# An antibody Fv against the Ecp2 effector protein-like domain-containing protein of Colletotrichum higginsianum

Target: MEPLWFPDGRAKDECGSSSFIKDTGPNAPTTGRCRVLMEWAKANNGFFKTYNHHHANGRATWLLKTHPSGKNACAFWIKHDATIGYIGNTDVADLIRDSLKRFEMNFSGAWRVRARGETTCNGYAPGRHKASFTWWVDNE

Starting design, with VH and VL each numbered sequentially: VH: EVQLQESGAELVRPGTSVKMSCKAAGYTFADRLTGWVKQRPGHGLEWIGDILPAYSDTNYNEKFKGKATLTADTSSSTAYMQLSSLTSEDSALYYCAREFTSFNHFYDYWGQGTLVTVSA VL: DIVMTQSPASLSASVGETVTITCRASENINKYLTWYQQKQGKSPQLLVYNAANLLEGVPSRFSGSGSGTQFSLKINSLQPEDFGSYYCQHVRGELLTFGTGTKLEIK

Predicted complex (target, then binder):
Amino acid sequence: MEPLWFPDGRAKDECGSSSFIKDTGPNAPTTGRCRVLMEWAKANNGFFKTYNHHHANGRATWLLKTHPSGKNACAFWIKHDATIGYIGNTDVADLIRDSLKRFEMNFSGAWRVRARGETTCNGYAPGRHKASFTWWVDNE
Amino acid sequence: EVQLQESGAELVRPGTSVKMSCKAAGYTFADRLTGWVKQRPGHGLEWIGDILPAYSDTNYNEKFKGKATLTADTSSSTAYMQLSSLTSEDSALYYCAREFTSFNHFYDYWGQGTLVTVSA
Amino acid sequence: DIVMTQSPASLSASVGETVTITCRASENINKYLTWYQQKQGKSPQLLVYNAANLLEGVPSRFSGSGSGTQFSLKINSLQPEDFGSYYCQHVRGELLTFGTGTKLEIK
Repeated sequence: MEPLWFPDGRAKDECGSSSFIKDTGPNAPTTGRCRVLMEWAKANNGFFKTYNHHHANGRATWLLKTHPSGKNACAFWIKHDATIGYIGNTDVADLIRDSLKRFEMNFSGAWRVRARGETTCNGYAPGRHKASFTWWVDNE
Repeated sequence: EVQLQESGAELVRPGTSVKMSCKAAGYTFADRLTGWVKQRPGHGLEWIGDILPAYSDTNYNEKFKGKATLTADTSSSTAYMQLSSLTSEDSALYYCAREFTSFNHFYDYWGQGTLVTVSA
Repeated sequence: DIVMTQSPASLSASVGETVTITCRASENINKYLTWYQQKQGKSPQLLVYNAANLLEGVPSRFSGSGSGTQFSLKINSLQPEDFGSYYCQHVRGELLTFGTGTKLEIK
């Protein structure tokens, strides 16, 4: 199932501060491809609505990805622990930006980046209106 | 080909309920939002709400909360709307419609409409 | 809630004329505005999305424009099949709102 995205006239910030863990290596996506995703998120106000059903058995799902697939392709991945989780365009843009800023490295002439982290975002689960997200900047 | 077939016209009494259907064909019903729209003469189009069948996740216009109930059956590719506590204000043509994509929330295919007439 | 107000509410025009109808949002909706045409006795049909993008198959005499709170649908050289009602629509968050409507009648 493709990600469900809702446009808005205003930029959306659904998440709090995030941890950042470096995972950059020679097989990570290129920074150019990841920047395409960041620029889309900066230019398109709105939010993603995500369902726990997408994460059955702990599986992540992508929200944005580049084409074609392969070693250089970049995607922004999530999973969360709620029934429904929300993540905004500014959250996605900022997470990719900071991953690039902190963790980009050169491998044989190609700049690459791979990262993950955890953040708390708005959502719904029994007894709470928050979702604990894990996110990745990774290959597709 | 994409098709939305709505159930037939209903003549009902005030204070009762009515349930109408919208059977989808030609696409993956479970993964697309299905919307419901009310049209009375002289009142234009009013959005009632929508449903994502795979998760039975609904959104309602606040005006229709408590009035309309949206459900779906993925095995038969059919969306349903129930209207409760009917009054003459509920006499209208009711459309179901499919959202264009998961990134675009406008309707590219519409049913033919279900006419509801509430008469004492 | 965002209020979508269309102007004029009704309009009479002759075949061959150029008309412009407008849709005003009570808050900034960026470019997330859609136009529908509804002919008498028919379901609405999509014409324009994201303010200015014509759906494939829509005649080029239709054009949409605007951003923010002010949007227009222009119809050059009206044809007999263009008469009917026109609705704008936007999405903000998970909520969808239609405009008040404009009825375009033959003079």

All structures and binding outcomes described here were predicted by computation, not measured.

## CDR-H1 and CDR-H2

The first variant was VH D57F. The aspartate formed a salt bridge with target K49, and both hydrogen-bonded to and lay against target Y51. Swapping in phenylalanine gave a far weaker predicted binder, with no reliable pose. A bulky, uncharged ring could supply neither polar interaction, which probably explained the loss.

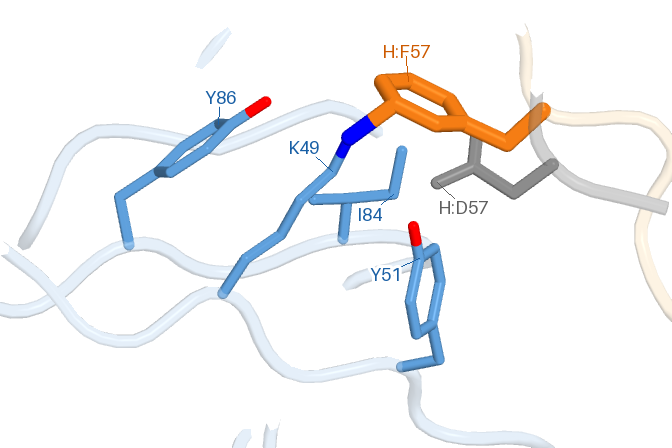
VH D57F near target K49, Y51, I84 and Y86, with the old side chain gray, the new one orange and target residues blue. The close-ups each come from a single predicted structure, whose polar contacts are dashed; the text goes by what most predictions agree on, which may be fewer bonds.

VH D31A, Y55W and D57N came together. VH D31 touched target M1, while VH Y55 rested on target M1, Y51 and H53 and hydrogen-bonded to H54. As modeled, the trio greatly impaired binding and left the pose uncertain. Losing the charge at VH 57 was again a plausible cause, though it was not isolated here.

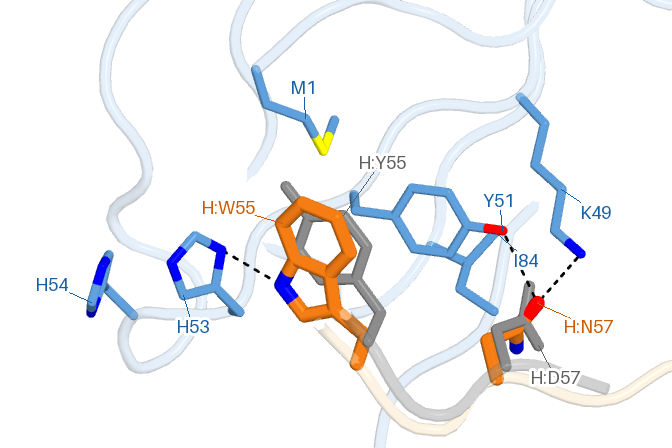
VH Y55W and D57N near target M1, K49, Y51, H53 and H54.

## CDR-H3 and the neighboring VL loops

The next variant combined VH F103Y with VL Y32W and G93P. VH F103 nestled among target P3, W5, W40 and F48, VL Y32 touched target P7 and D8, and the VL G93 backbone hydrogen-bonded to D8. With these installed, the binder was predicted to be far inferior. No dependable pose emerged. Added bulk or proline's restricted backbone could have been responsible.

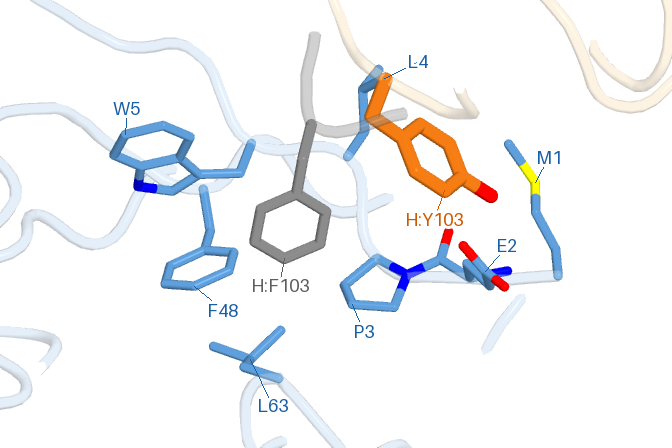
VH F103Y, overlaid on the earlier design's pose, near target P3, W5, F48 and L63.

VH H105K replaced a histidine that contacted target L4 and F6 and hydrogen-bonded to the W5 backbone. The computed effect on binding was negligible, and the starting design stayed. The lysine lay against target F6 and P7 without that hydrogen bond. VH Y55 and S102 also lost contacts, but VL V91 and G93 gained some with target P7, perhaps compensating.

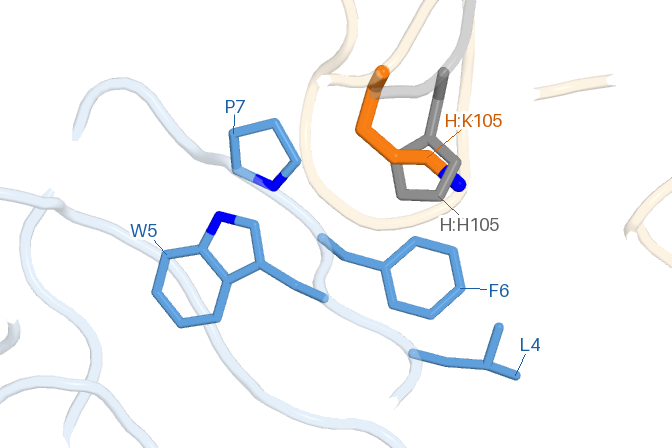
VH H105K beside target L4, W5, F6 and P7.

VH T101S, VH N104Q and VL V91N involved peripheral positions: neither VH residue had a steady target contact, and the valine only grazed target P7. Predicted affinity rose, and this became the working design. The new residues engaged the target no more than the old, and VL R92 lost its contact and salt bridge with target D8, so the contacts did not explain the gain.

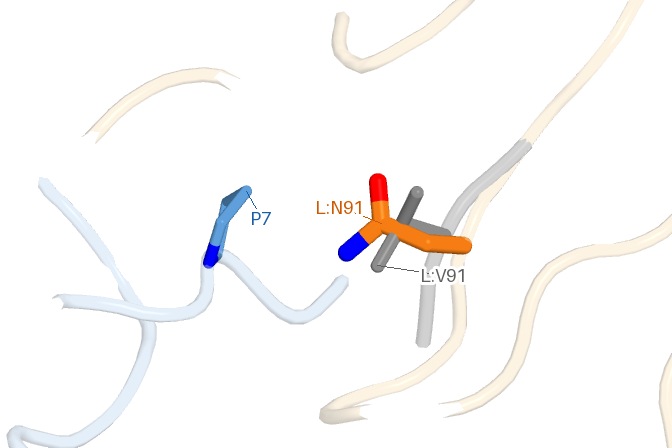
VL V91N beside target P7.

VH H105L removed the histidine, which now touched target F6 and still bonded to the W5 backbone. Swapping in leucine produced a much weaker predicted binder that could not be placed with confidence. Since lysine had been tolerated without that bond, the position may have needed a polar side chain more than one particular hydrogen bond.

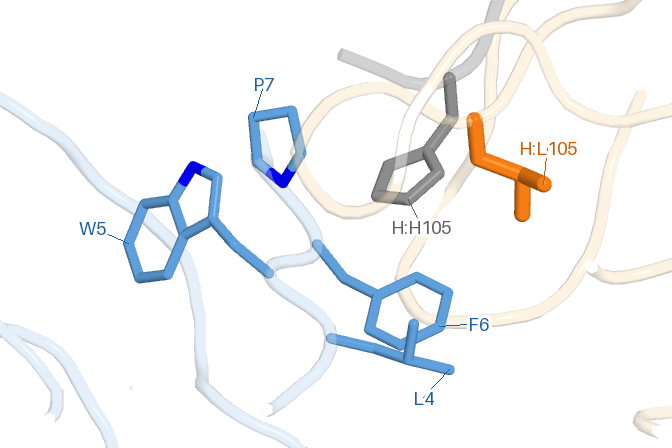
VH H105L beside target L4, W5, F6 and P7.

VH E99H changed a residue with no stable target contact. In the model it enhanced binding, and it was carried forward. The histidine also stayed clear of the target, while VL R92 recovered its contact and salt bridge with target D8 and VL G93 lost its hydrogen bond to D8. The benefit was presumably indirect, perhaps through loop shape or the removal of a negative charge.

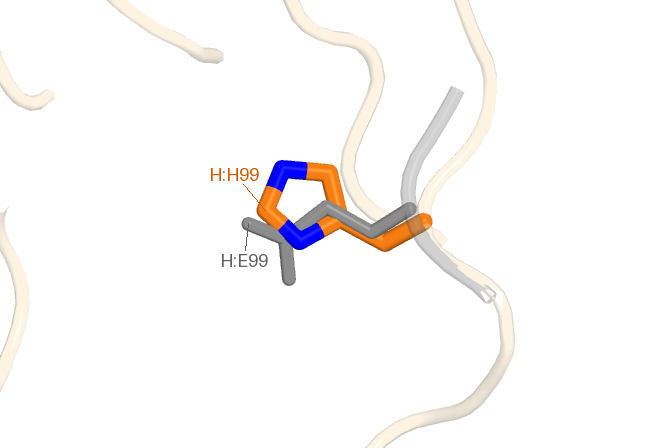
VH E99H, with no target residue near enough to be drawn.

Another variant paired VH F103Y with VL Y32N and G93L. VH F103 sat against target P3, W5, W40, F48 and L64, VL Y32 touched target P7, and VL G93 shared a backbone hydrogen bond with P7. With these installed, the binder was predicted to be inferior. The new tyrosine bonded to the target L63 backbone but kept only W5 and F48 of the former contacts. VL N32 scarcely reached P7, and VH L33 lost target F6. VL L93 kept the backbone bond and added contacts with target D8 and F47. Poorer packing at VH 103 and VL 32 may have outweighed these additions.

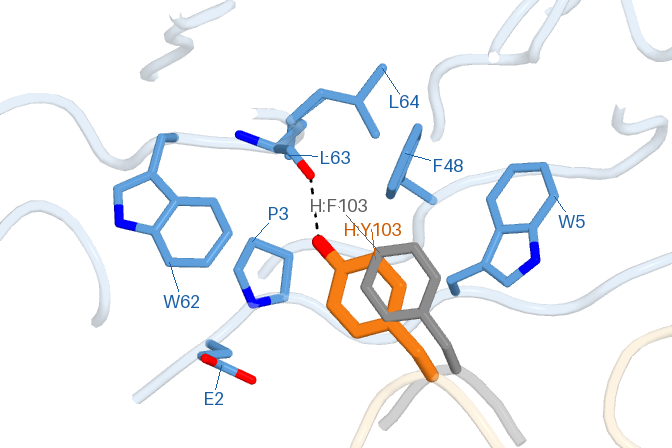
VH F103Y among target P3, W5, F48, L63 and L64.

## CDR-L1, CDR-L3 and the CDR-H2 edge

VL Y32D, N91D and R92N were tried together. VL Y32 lay against target P7, VL N91 just brushed it, and VL R92 touched target D8 and G9, forming a salt bridge with D8. Computed binding was sharply reduced. The Fv adopted a different pose, in which VL D91 touched and hydrogen-bonded to target H129 while VL D32 and N92 had no lasting contacts. Adding two acids and removing a positive charge near target D8 may have made the original site repulsive.

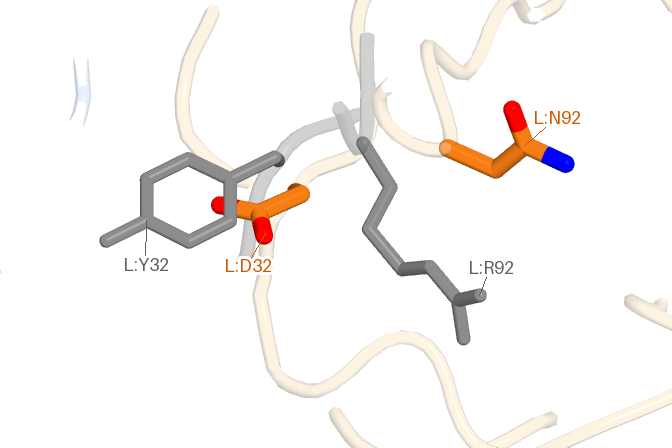
VL R92N and Y32D, with the earlier binder overlaid on the variant's pose and no target residue near enough to be drawn.

VL R92N returned alongside VL E94L and VH S56G. Besides the arginine's salt bridge to target D8, this removed one between VL E94 and target K49. The glutamate also touched target F6 and F47, whereas the serine had no steady contact. Predicted affinity was raised, making this the working design.

VL L94 retained F6 and F47, and VL N92 touched D8 and hydrogen-bonded to the target G9 backbone. VH G56 stayed out of contact, but new hydrogen bonds joined VH N59 to K49 and the VL G93 backbone to D8. Leucine plausibly suited the two aromatic rings better than glutamate did, although no single change could be credited.

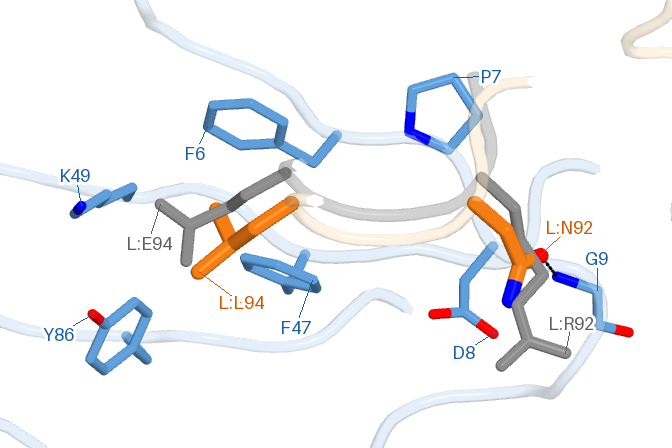
VL E94L and R92N near target F6, D8, G9, F47 and K49.

## The aromatic contacts and the target's N-terminus

VH Y55W was next combined with VL Y32F and L94I. The original residues touched, respectively, target M1, Y51, H53 and H54; target P7; and target F6 and F47. Swapping in all three gave a weaker predicted binder. Each kept its partners, and the tryptophan added a hydrogen bond to H53, but VL G93 lost its bond to target D8. That loss or subtle differences in fit may have mattered, but the contacts offered no clear explanation.

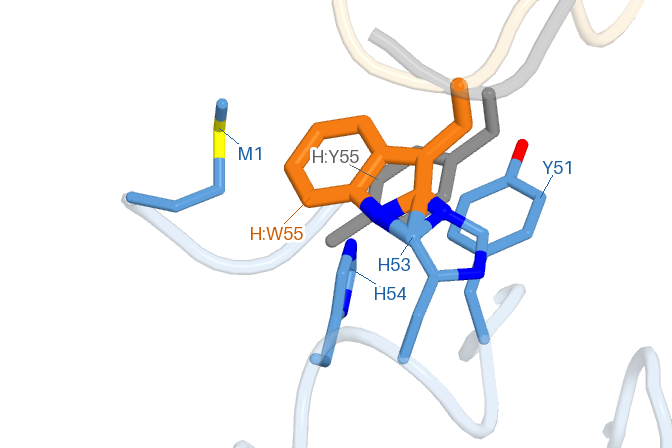
VH Y55W beside target M1, Y51, H53 and H54.

VH F103L came with VL Y32R and L94I, altering the residues that contacted target P3, W5, W40 and F48, target P7, and target F6 and F47, respectively. Modeled binding was severely impaired. VH L103 reached only W5, VH L33 lost F6, and VH S102 lost its bond to the P3 backbone. VL I94 kept its partners, while VL R32 touched P7 and bonded to the target D8 backbone. An underfilled hydrophobic pocket was a likely contributor.

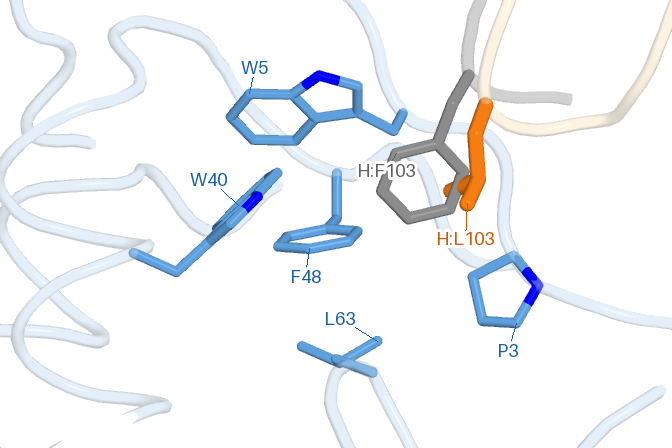
VH F103L, from the three-change variant, among target P3, W5, W40 and F48.

VH F103L was then made alone, taking the ring away from target P3, W5, W40 and F48. With only this installed, the binder was predicted to be inferior, though less drastically. Leucine again touched just W5, suggesting that it was too small to span the pocket. The two VL changes had apparently deepened the previous loss.

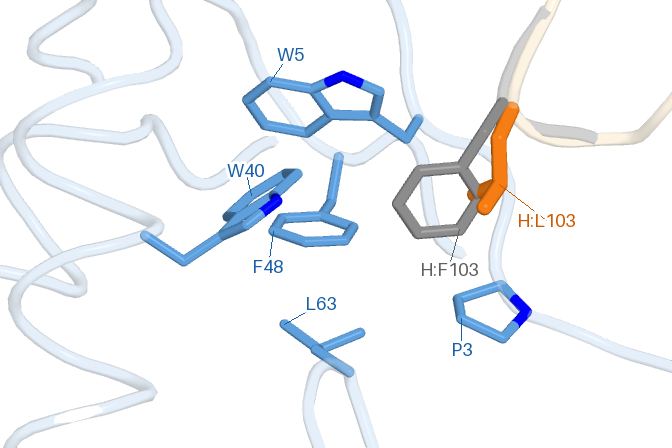
VH F103L alone among target P3, W5, W40 and F48.

VH D31E lengthened an acidic side chain that touched target M1. Predicted binding was comparable, and the working design was retained. Glutamate made the same contact, so the extra length seemed to matter little.

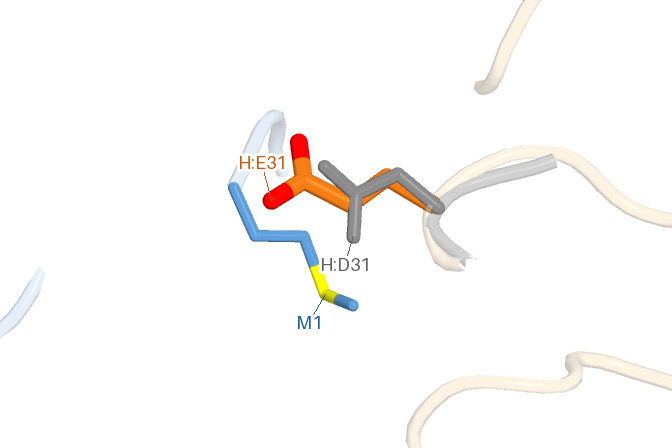
VH D31E beside target M1.

## The resulting design and the target's preferences

The best design carried VH S56G, E99H, T101S and N104Q, with VL V91N, R92N and E94L. It was predicted to bind far better than the start, through a confidently modeled interface that also included a salt bridge from VL E27 to target R10.

Final design: VH: EVQLQESGAELVRPGTSVKMSCKAAGYTFADRLTGWVKQRPGHGLEWIGDILPAYGDTNYNEKFKGKATLTADTSSSTAYMQLSSLTSEDSALYYCARHFSSFQHFYDYWGQGTLVTVSA VL: DIVMTQSPASLSASVGETVTITCRASENINKYLTWYQQKQGKSPQLLVYNAANLLEGVPSRFSGSGSGTQFSLKINSLQPEDFGSYYCQHNNGLLLTFGTGTKLEIK

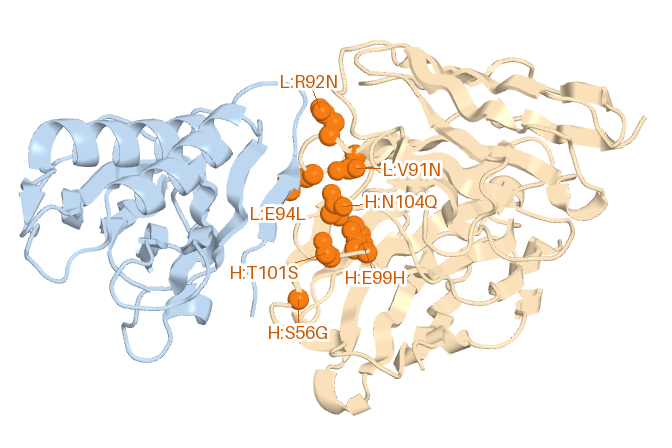
The final complex, with the target pale blue, the binder pale orange and side chains that differ from the start as orange spheres.

The predictions favored a binder that followed the target's N-terminal strand, with VH S102, VH H105 and VL G93 hydrogen-bonding to its backbone. They favored phenylalanine at VH 103 against target P3, W5, W40 and F48, aspartate at VH 57 facing target K49 and Y51, and a polar residue such as histidine or lysine at VH 105. Tyrosines at VH 55 and VL 32 were never bettered, though they were changed only in combinations.

Leucine at VL 94, against target F6 and F47, and asparagine at VL 92, beside target D8 and G9, were favored as part of one set. VH 31 accepted either acid, and histidine at VH 99 helped without touching the target. The predictions argued against phenylalanine at VH 57, leucine at VH 103 or 105 and, more tentatively, extra negative charge near target D8.